The target was an anti-sigma factor antagonist from Cyanophyceae, possibly a single domain of the full protein. The site lay on a face formed by its N-terminal strand, neighbouring helices and loops, and its C-terminal tail.

Target sequence: MQVFSLPHQVEVVQLSGHLNAAHADAFRDQLIAAVSSGESTALLLDMSQVESMDSAGLMVLVSALSLAQSLNRPLNLCSVSAPVRIILELTQLDRLFPIFKDRAACETAQV

The binder was a 120-residue nanobody, numbered sequentially here rather than by an antibody scheme.

Starting sequence: DVQLVESGGGLVQPGGSLRLSCAASGDISGISYRGWYRQAPGKQRELVATITIFDYTDYADSVKGRFTISRDNAKNTVYLQMNSLRPEDTAVYYCNAKRQVNAGPIESYWGQGTLVTVSS

The predicted pose of the binder on its target:
Amino acid sequence: MQVFSLPHQVEVVQLSGHLNAAHADAFRDQLIAAVSSGESTALLLDMSQVESMDSAGLMVLVSALSLAQSLNRPLNLCSVSAPVRIILELTQLDRLFPIFKDRAACETAQV
Amino acid sequence: DVQLVESGGGLVQPGGSLRLSCAASGDISGISYRGWYRQAPGKQRELVATITIFDYTDYADSVKGRFTISRDNAKNTVYLQMNSLRPEDTAVYYCNAKRQVNAGPIESYWGQGTLVTVSS
């Protein structure tokens, strides 16, 4: 009797650089592709290399969250820098995005 | 929990208008998706319109230009303005909200539905 293997629980997307109006189109395309990949497994946005974020980047991020929710796909963040975290807290969007310390914390929390 | 209450359904003639409301209450943290769905007799439930917390909207092709989704943040209420109604718009309309808390599965909340009948 073979042991049933569980599917991959977390799909990771590495974001980097400045998530701002100048880069919003590329950012949006990356997130739409990742969210729409056809898997229902959780998606984890690793933000360890994200240097800054403005309102345009934030709107793309929220739109990706809404798309993921429409596809019943959990979307999580990890490794959010202090400057970015302050932006999320000031806009109260930290209540919308599950934020983990790092990739390992998110993978451990998966059920 | 999140509770959703729809209102505004009814009987209307073709070409008429209705405005649906969906009030949300309870713990609404983590919700970034609000939407309207409909289910006609004998058909599967289908998406009608969605709105984000930044008021980005999207619509099913069959309703574009006739329906408008909007929200009132102070009242935690989402609206669906339905203009130029057609008999094929007859359905039970449901509002939906989805929440993710931590890494758990997506939680989905539905209202009880409000019937819209478009008939001459």

All structures and binding effects described here were computed, not measured. Each design was made from, and compared with, the best so far, called the reference.

## Design 1: position 56

The edit was tyrosine 56 to arginine, in the binder's CDR2. The starting nanobody had no reliable placement on the target, so Tyr56 had no assignable contacts. The design ranked worse and was dropped. It too lacked a dependable pose, leaving no structural explanation.

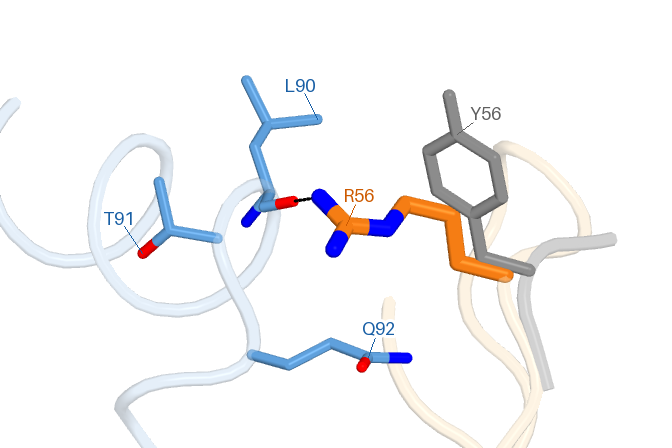
Tyrosine 56 to arginine near target Leu90, Thr91 and Gln92, with the old binder laid onto the new pose (old side chain gray, new orange, target residues blue). Throughout, dashed lines are the polar contacts of just the one model drawn; the text goes by what most predictions agree on, which may be fewer bonds.

## Design 2: position 33

In CDR1, tyrosine 33 to arginine replaced another aromatic residue with no known partners. The edit was predicted to destabilize the complex, and the starting sequence remained the reference. With neither version docked convincingly, the cause was unclear.

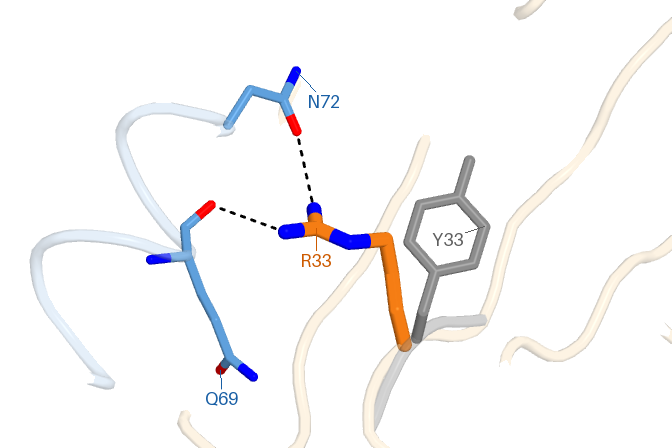
Tyrosine 33 to arginine near target Gln69 and Asn72, with the old binder laid onto the new pose.

## Design 3: position 104

Glycine 104 to tyrosine put a large side chain in CDR3, where no contacts had been established. This design ranked better and became the reference. A credible pose emerged, with Tyr104 against the target's His8, Pro74 and Val111. The ring probably offered a packing surface that glycine could not.

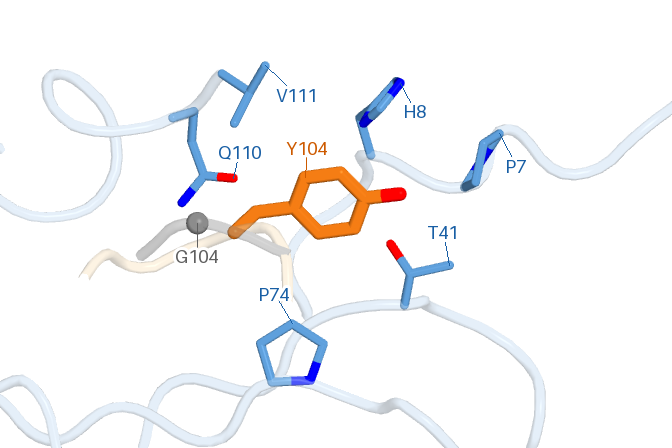
Glycine 104 to tyrosine, with target Pro7, His8, Pro74 and Val111.

## Design 4: position 104

Tyrosine 104 to aspartate exchanged the ring lying on the target's His8, Pro74 and Val111 for a short acid. It was predicted to destabilize the complex greatly and was discarded. The pose became uncertain, plausibly because a small charged group could not cover that largely nonpolar patch.

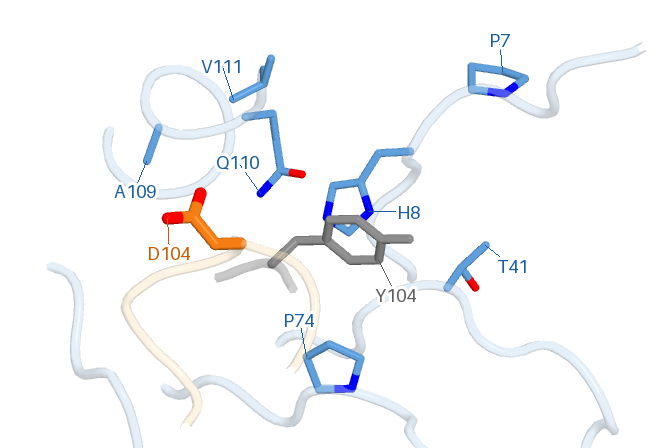
Tyrosine 104 to aspartate, with target His8, Pro74 and Val111.

## Design 5: position 33

Tyrosine 33 to arginine was tried on the current reference, where Tyr33 rested on the target's helical Gln69 and Ser70. The design ranked far worse and was not kept. No reliable pose remained. Both arginine results suggested that a flexible, charged chain was a poor substitute for a flat ring here.

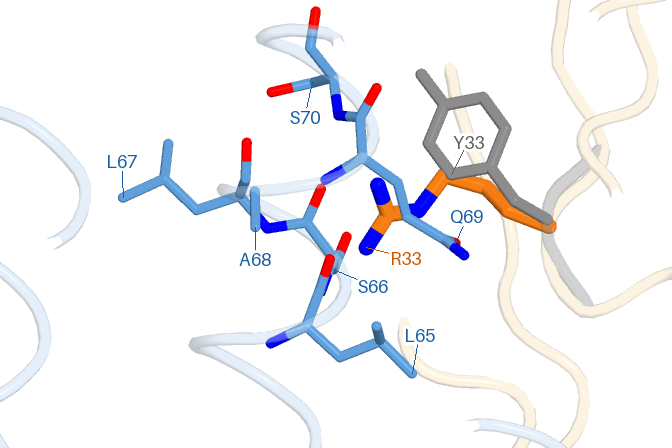
Tyrosine 33 to arginine near target Gln69 and Ser70, with the variant laid onto the earlier pose.

## Design 6: positions 56 and 104

Two edits came together: tyrosine 56 to serine and tyrosine 104 to phenylalanine. Tyr56 had lain along the target's Val62, Ser63 and Ser66, and Tyr104 on its His8, Pro74 and Val111. The pair was predicted to destabilize the complex severely, so the reference stood. The binder lost its defined placement, which could have reflected the missing ring at 56, the missing hydroxyl at 104, or both.

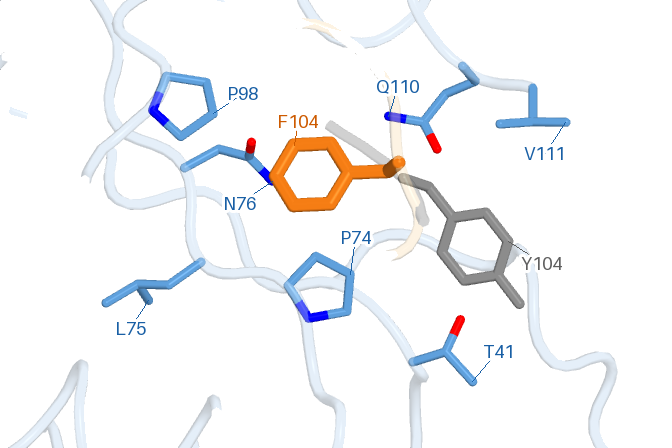
Tyrosine 104 to phenylalanine near target Pro74 and Val111, with the variant laid onto the earlier pose.

## Design 7: position 105

Proline 105 to valine changed a CDR3 residue that only grazed the target's Val111. The design ranked far better and was carried forward. Val105 merely brushed the target's Pro74 and Val111, so direct contacts did not explain the gain. Removing proline's backbone constraint may have let the loop fit more easily.

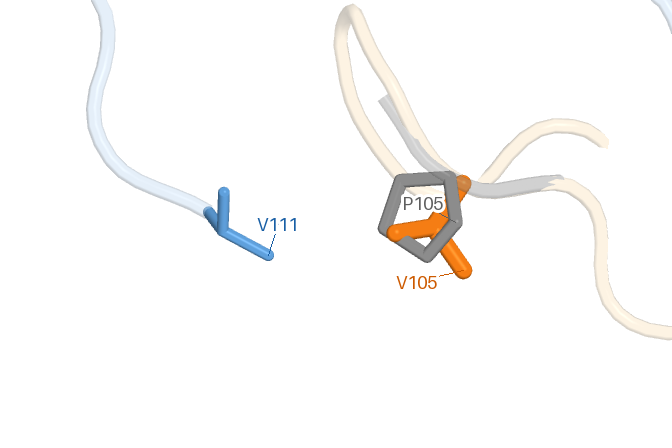
Proline 105 to valine, with target Val111.

## Design 8: positions 33 and 108

Tyrosine 33 to phenylalanine was combined with serine 108 to alanine. Tyr33 had packed against the target's Gln69 and Ser70, while Ser108, in CDR3, had no consistent partner. Together the edits were predicted to stabilize the complex, and both entered the reference.

Phe33 kept the same partners, and Ala108 formed a backbone hydrogen bond with the target's Gln2. The binder's Tyr104 gained a backbone bond with target Leu6 and packing on Gln9, and its Val105 settled on target Ser5. CDR3 appeared to be pairing with the N-terminal strand, though neither edit could be credited alone.

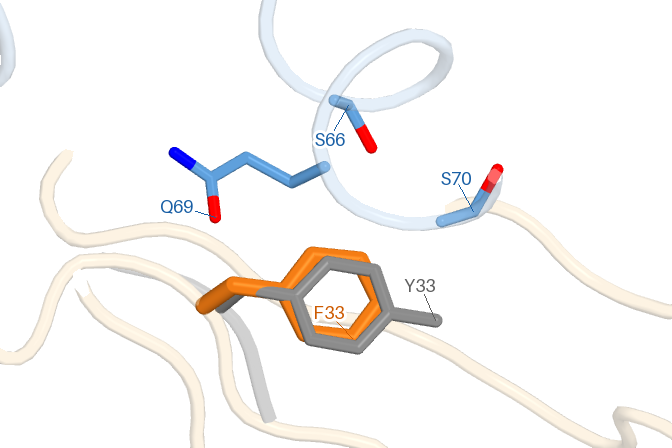
Tyrosine 33 to phenylalanine, with target Ser66, Gln69 and Ser70.

## Design 9: positions 104 and 109

The edits were tyrosine 104 to serine and tyrosine 109 to leucine, both in CDR3. Tyr104 had packed on the target's Pro7, His8, Gln9, Val10 and Ala42 and hydrogen-bonded to the backbones of its Leu6 and Cys106. Tyr109 had covered target Met1. The design ranked much worse and was set aside. It had no trustworthy pose, perhaps because two rings were lost at once, but their shares could not be separated.

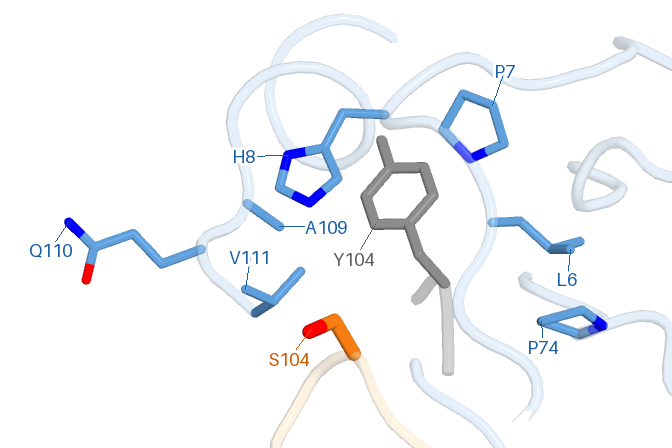
Tyrosine 104 to serine near target Leu6, Pro7 and His8, with the variant laid onto the earlier pose.

## Design 10: position 104

Tyrosine 104 to valine shortened the residue spanning the target's Leu6 to Val10, Ala42 and Cys106. The edit was predicted to destabilize the complex and was rejected. Val104 packed only on target Gln110. Hydrophobicity alone seemed insufficient without tyrosine's reach and hydrogen bonding.

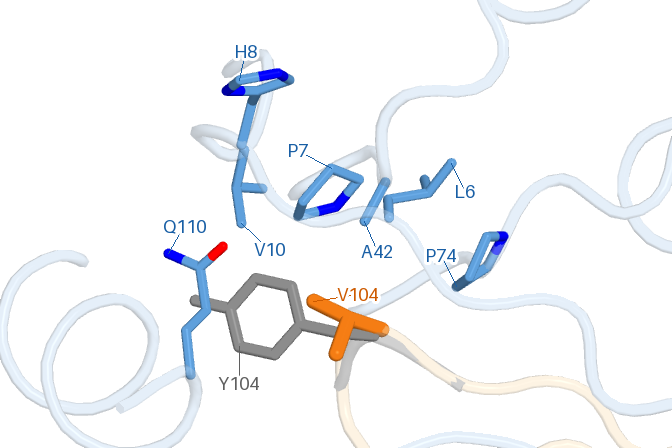
Tyrosine 104 to valine, with target Leu6, His8, Val10 and Gln110.

## Design 11: position 100

Glutamine 100 to methionine altered a CDR3 residue that packed on the target's Pro74 and Pro98 and hydrogen-bonded to its Asn76 and Leu75 backbone. The result ranked far worse, leaving the reference unchanged. The docking became unreliable. Methionine is similar in length but lacks the amide, so those polar bonds probably mattered.

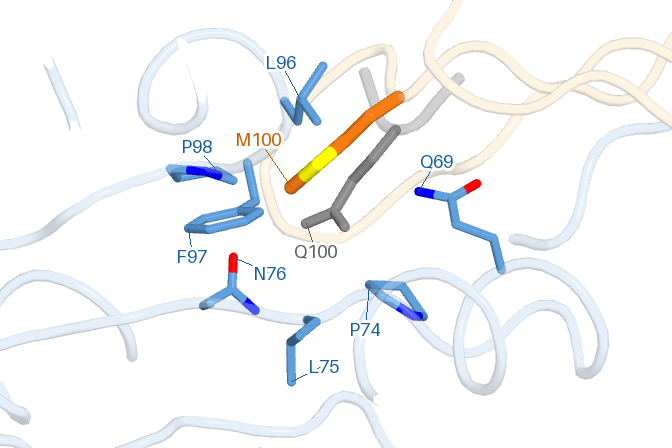
Glutamine 100 to methionine near target Pro74, Leu75, Asn76 and Pro98, with the variant laid onto the earlier pose.

## Design 12: position 105

Valine 105 to serine placed a hydroxyl where valine had rested on the target's Ser5. The ranking was essentially unchanged, and valine was retained. Ser105 hydrogen-bonded to Ser5, the binder's Thr52 shifted from target Ser66 to Val62, and its Gln100 added packing on target Leu75. This tolerance suggested that the earlier gain came more from removing proline than from adding valine.

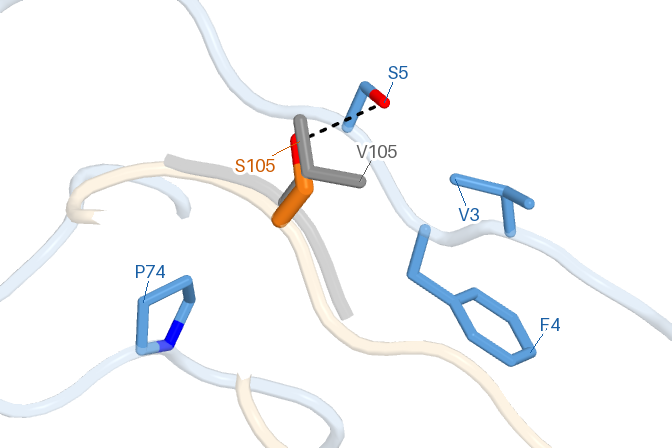
Valine 105 to serine, with target Phe4, Ser5 and Pro74.

## Design 13: position 52

In CDR2, threonine 52 to asparagine replaced a residue packed against the target's Ser66. Predicted stability stayed about level, and the edit was not adopted. Asn52 only skimmed target Val62 and Ser66, and the binder's Phe54 left target Thr91. These contacts apparently contributed little.

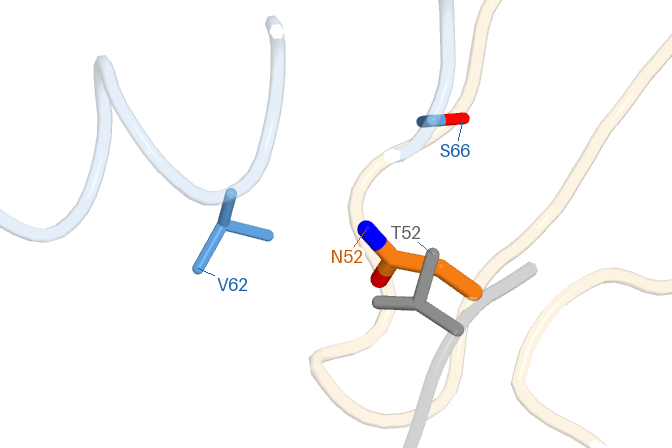
Threonine 52 to asparagine, with target Val62 and Ser66.

## Design 14: position 98

Lysine 98 to leucine changed a CDR3 residue that hydrogen-bonded to the target's Gln69 backbone and Asn72. A large destabilization of the complex was predicted, and lysine stayed. No convincing pose was found. Lysine's amine likely suited the exposed oxygens at the helix end, which leucine's side chain could not bond to.

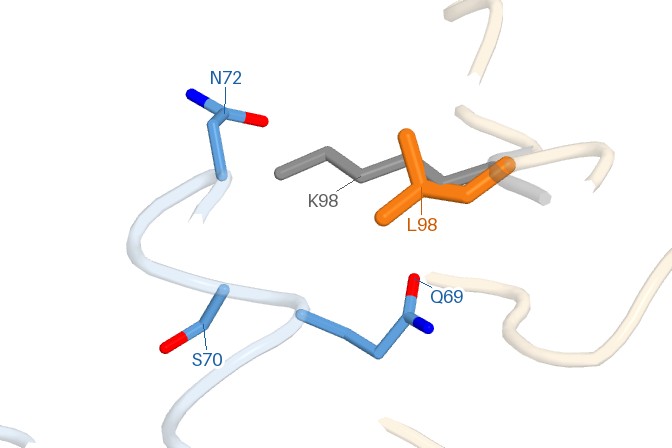
Lysine 98 to leucine near target Gln69, Ser70 and Asn72, with the variant laid onto the earlier pose.

## Design 15: position 109

Tyrosine 109 to valine shrank the side chain lying on the target's Met1. This design ranked far worse and was abandoned. Val109 held no lasting contact, and the interface rearranged. The binder's Ser32 left target Leu96, and its Phe33 left Gln69 and Ser70. Its Gly30 formed a backbone bond with target Arg95, while Ile53 and Tyr56 met target Val62 and Met59, respectively. The ring on Met1 may have helped hold the whole binder in position.

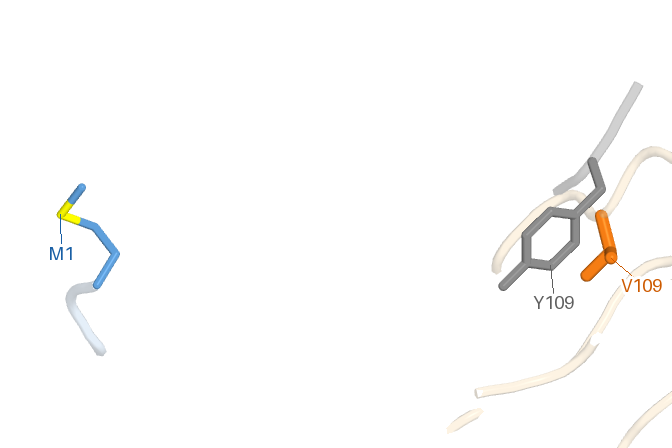
Tyrosine 109 to valine, with target Met1.

## Design 16: position 107

Glutamate 107 to aspartate kept the charge of a CDR3 residue that packed on the target's Met1, but removed one methylene. The edit was predicted to destabilize the complex sharply and was not retained. The pose was no longer dependable. Side-chain length may have mattered, or aspartate's weaker preference for an extended strand.

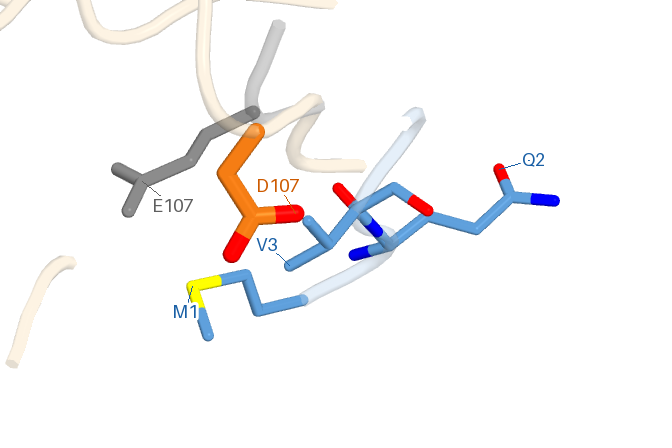
Glutamate 107 to aspartate near target Met1, Gln2 and Val3, with the variant laid onto the earlier pose.

## Design 17: position 106

Isoleucine 106 to tyrosine enlarged a CDR3 residue that shared a backbone hydrogen bond with the target's Phe4 and packed among its Phe4, Asn72, Arg73 and Pro74. The design ranked far worse, and the reference held. Tyr106 kept all those contacts and added target Gln69, while the binder's Phe54 moved from target Thr91 to Leu96. The contacts did not explain the drop, although the larger ring may have strained the fit.

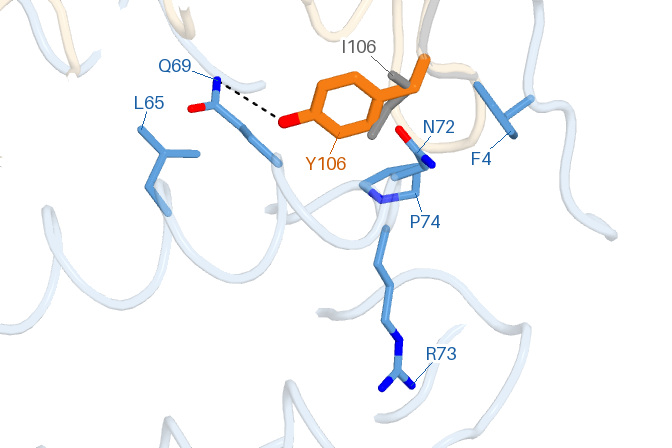
Isoleucine 106 to tyrosine, with target Phe4, Gln69, Asn72, Arg73 and Pro74.

## The final design

Design 8 was the overall best, carrying glycine 104 to tyrosine, proline 105 to valine, tyrosine 33 to phenylalanine and serine 108 to alanine. It ranked far better than the start, with a moderately confident predicted interface.

Final sequence: DVQLVESGGGLVQPGGSLRLSCAASGDISGISFRGWYRQAPGKQRELVATITIFDYTDYADSVKGRFTISRDNAKNTVYLQMNSLRPEDTAVYYCNAKRQVNAYVIEAYWGQGTLVTVSS

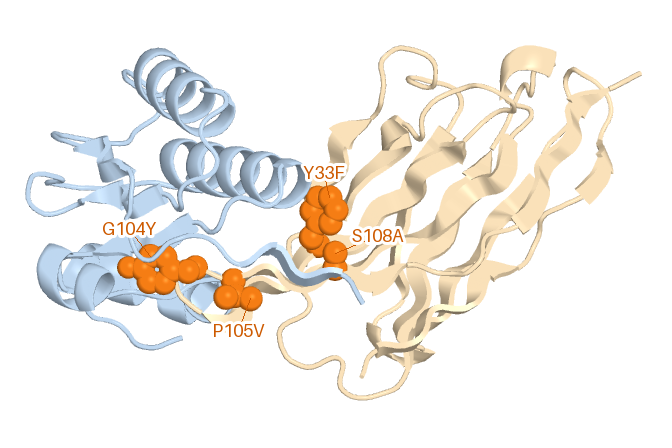
The final complex, with the target pale blue, the binder pale orange and the side chains that differ from the start as orange spheres.

## What the target wants

The predictions favored a CDR3 running along the target's N-terminal strand, with backbone bonds from binder positions 104, 106 and 108 to target Leu6, Phe4 and Gln2. They favored tyrosine at 104, isoleucine at 106, and both Glu107 and Tyr109 against target Met1. Position 105 accepted valine or serine.

Beside that strand, the preferred side chains were hydrogen bonders: Lys98 toward target Gln69 and Asn72, and Gln100 toward target Leu75 and Asn76. The target's helix from Val62 to Ser70 was covered by the binder's aromatic Phe33, Phe54 and Tyr56, although Phe54 was never varied. Position 52 tolerated threonine or asparagine.

The predictions argued against proline at 105, arginine at 33 and, less securely, at 56, nonpolar replacements at 98 and 100, small residues at 104 and 109, a shorter acid at 107, and tyrosine's bulk at 106.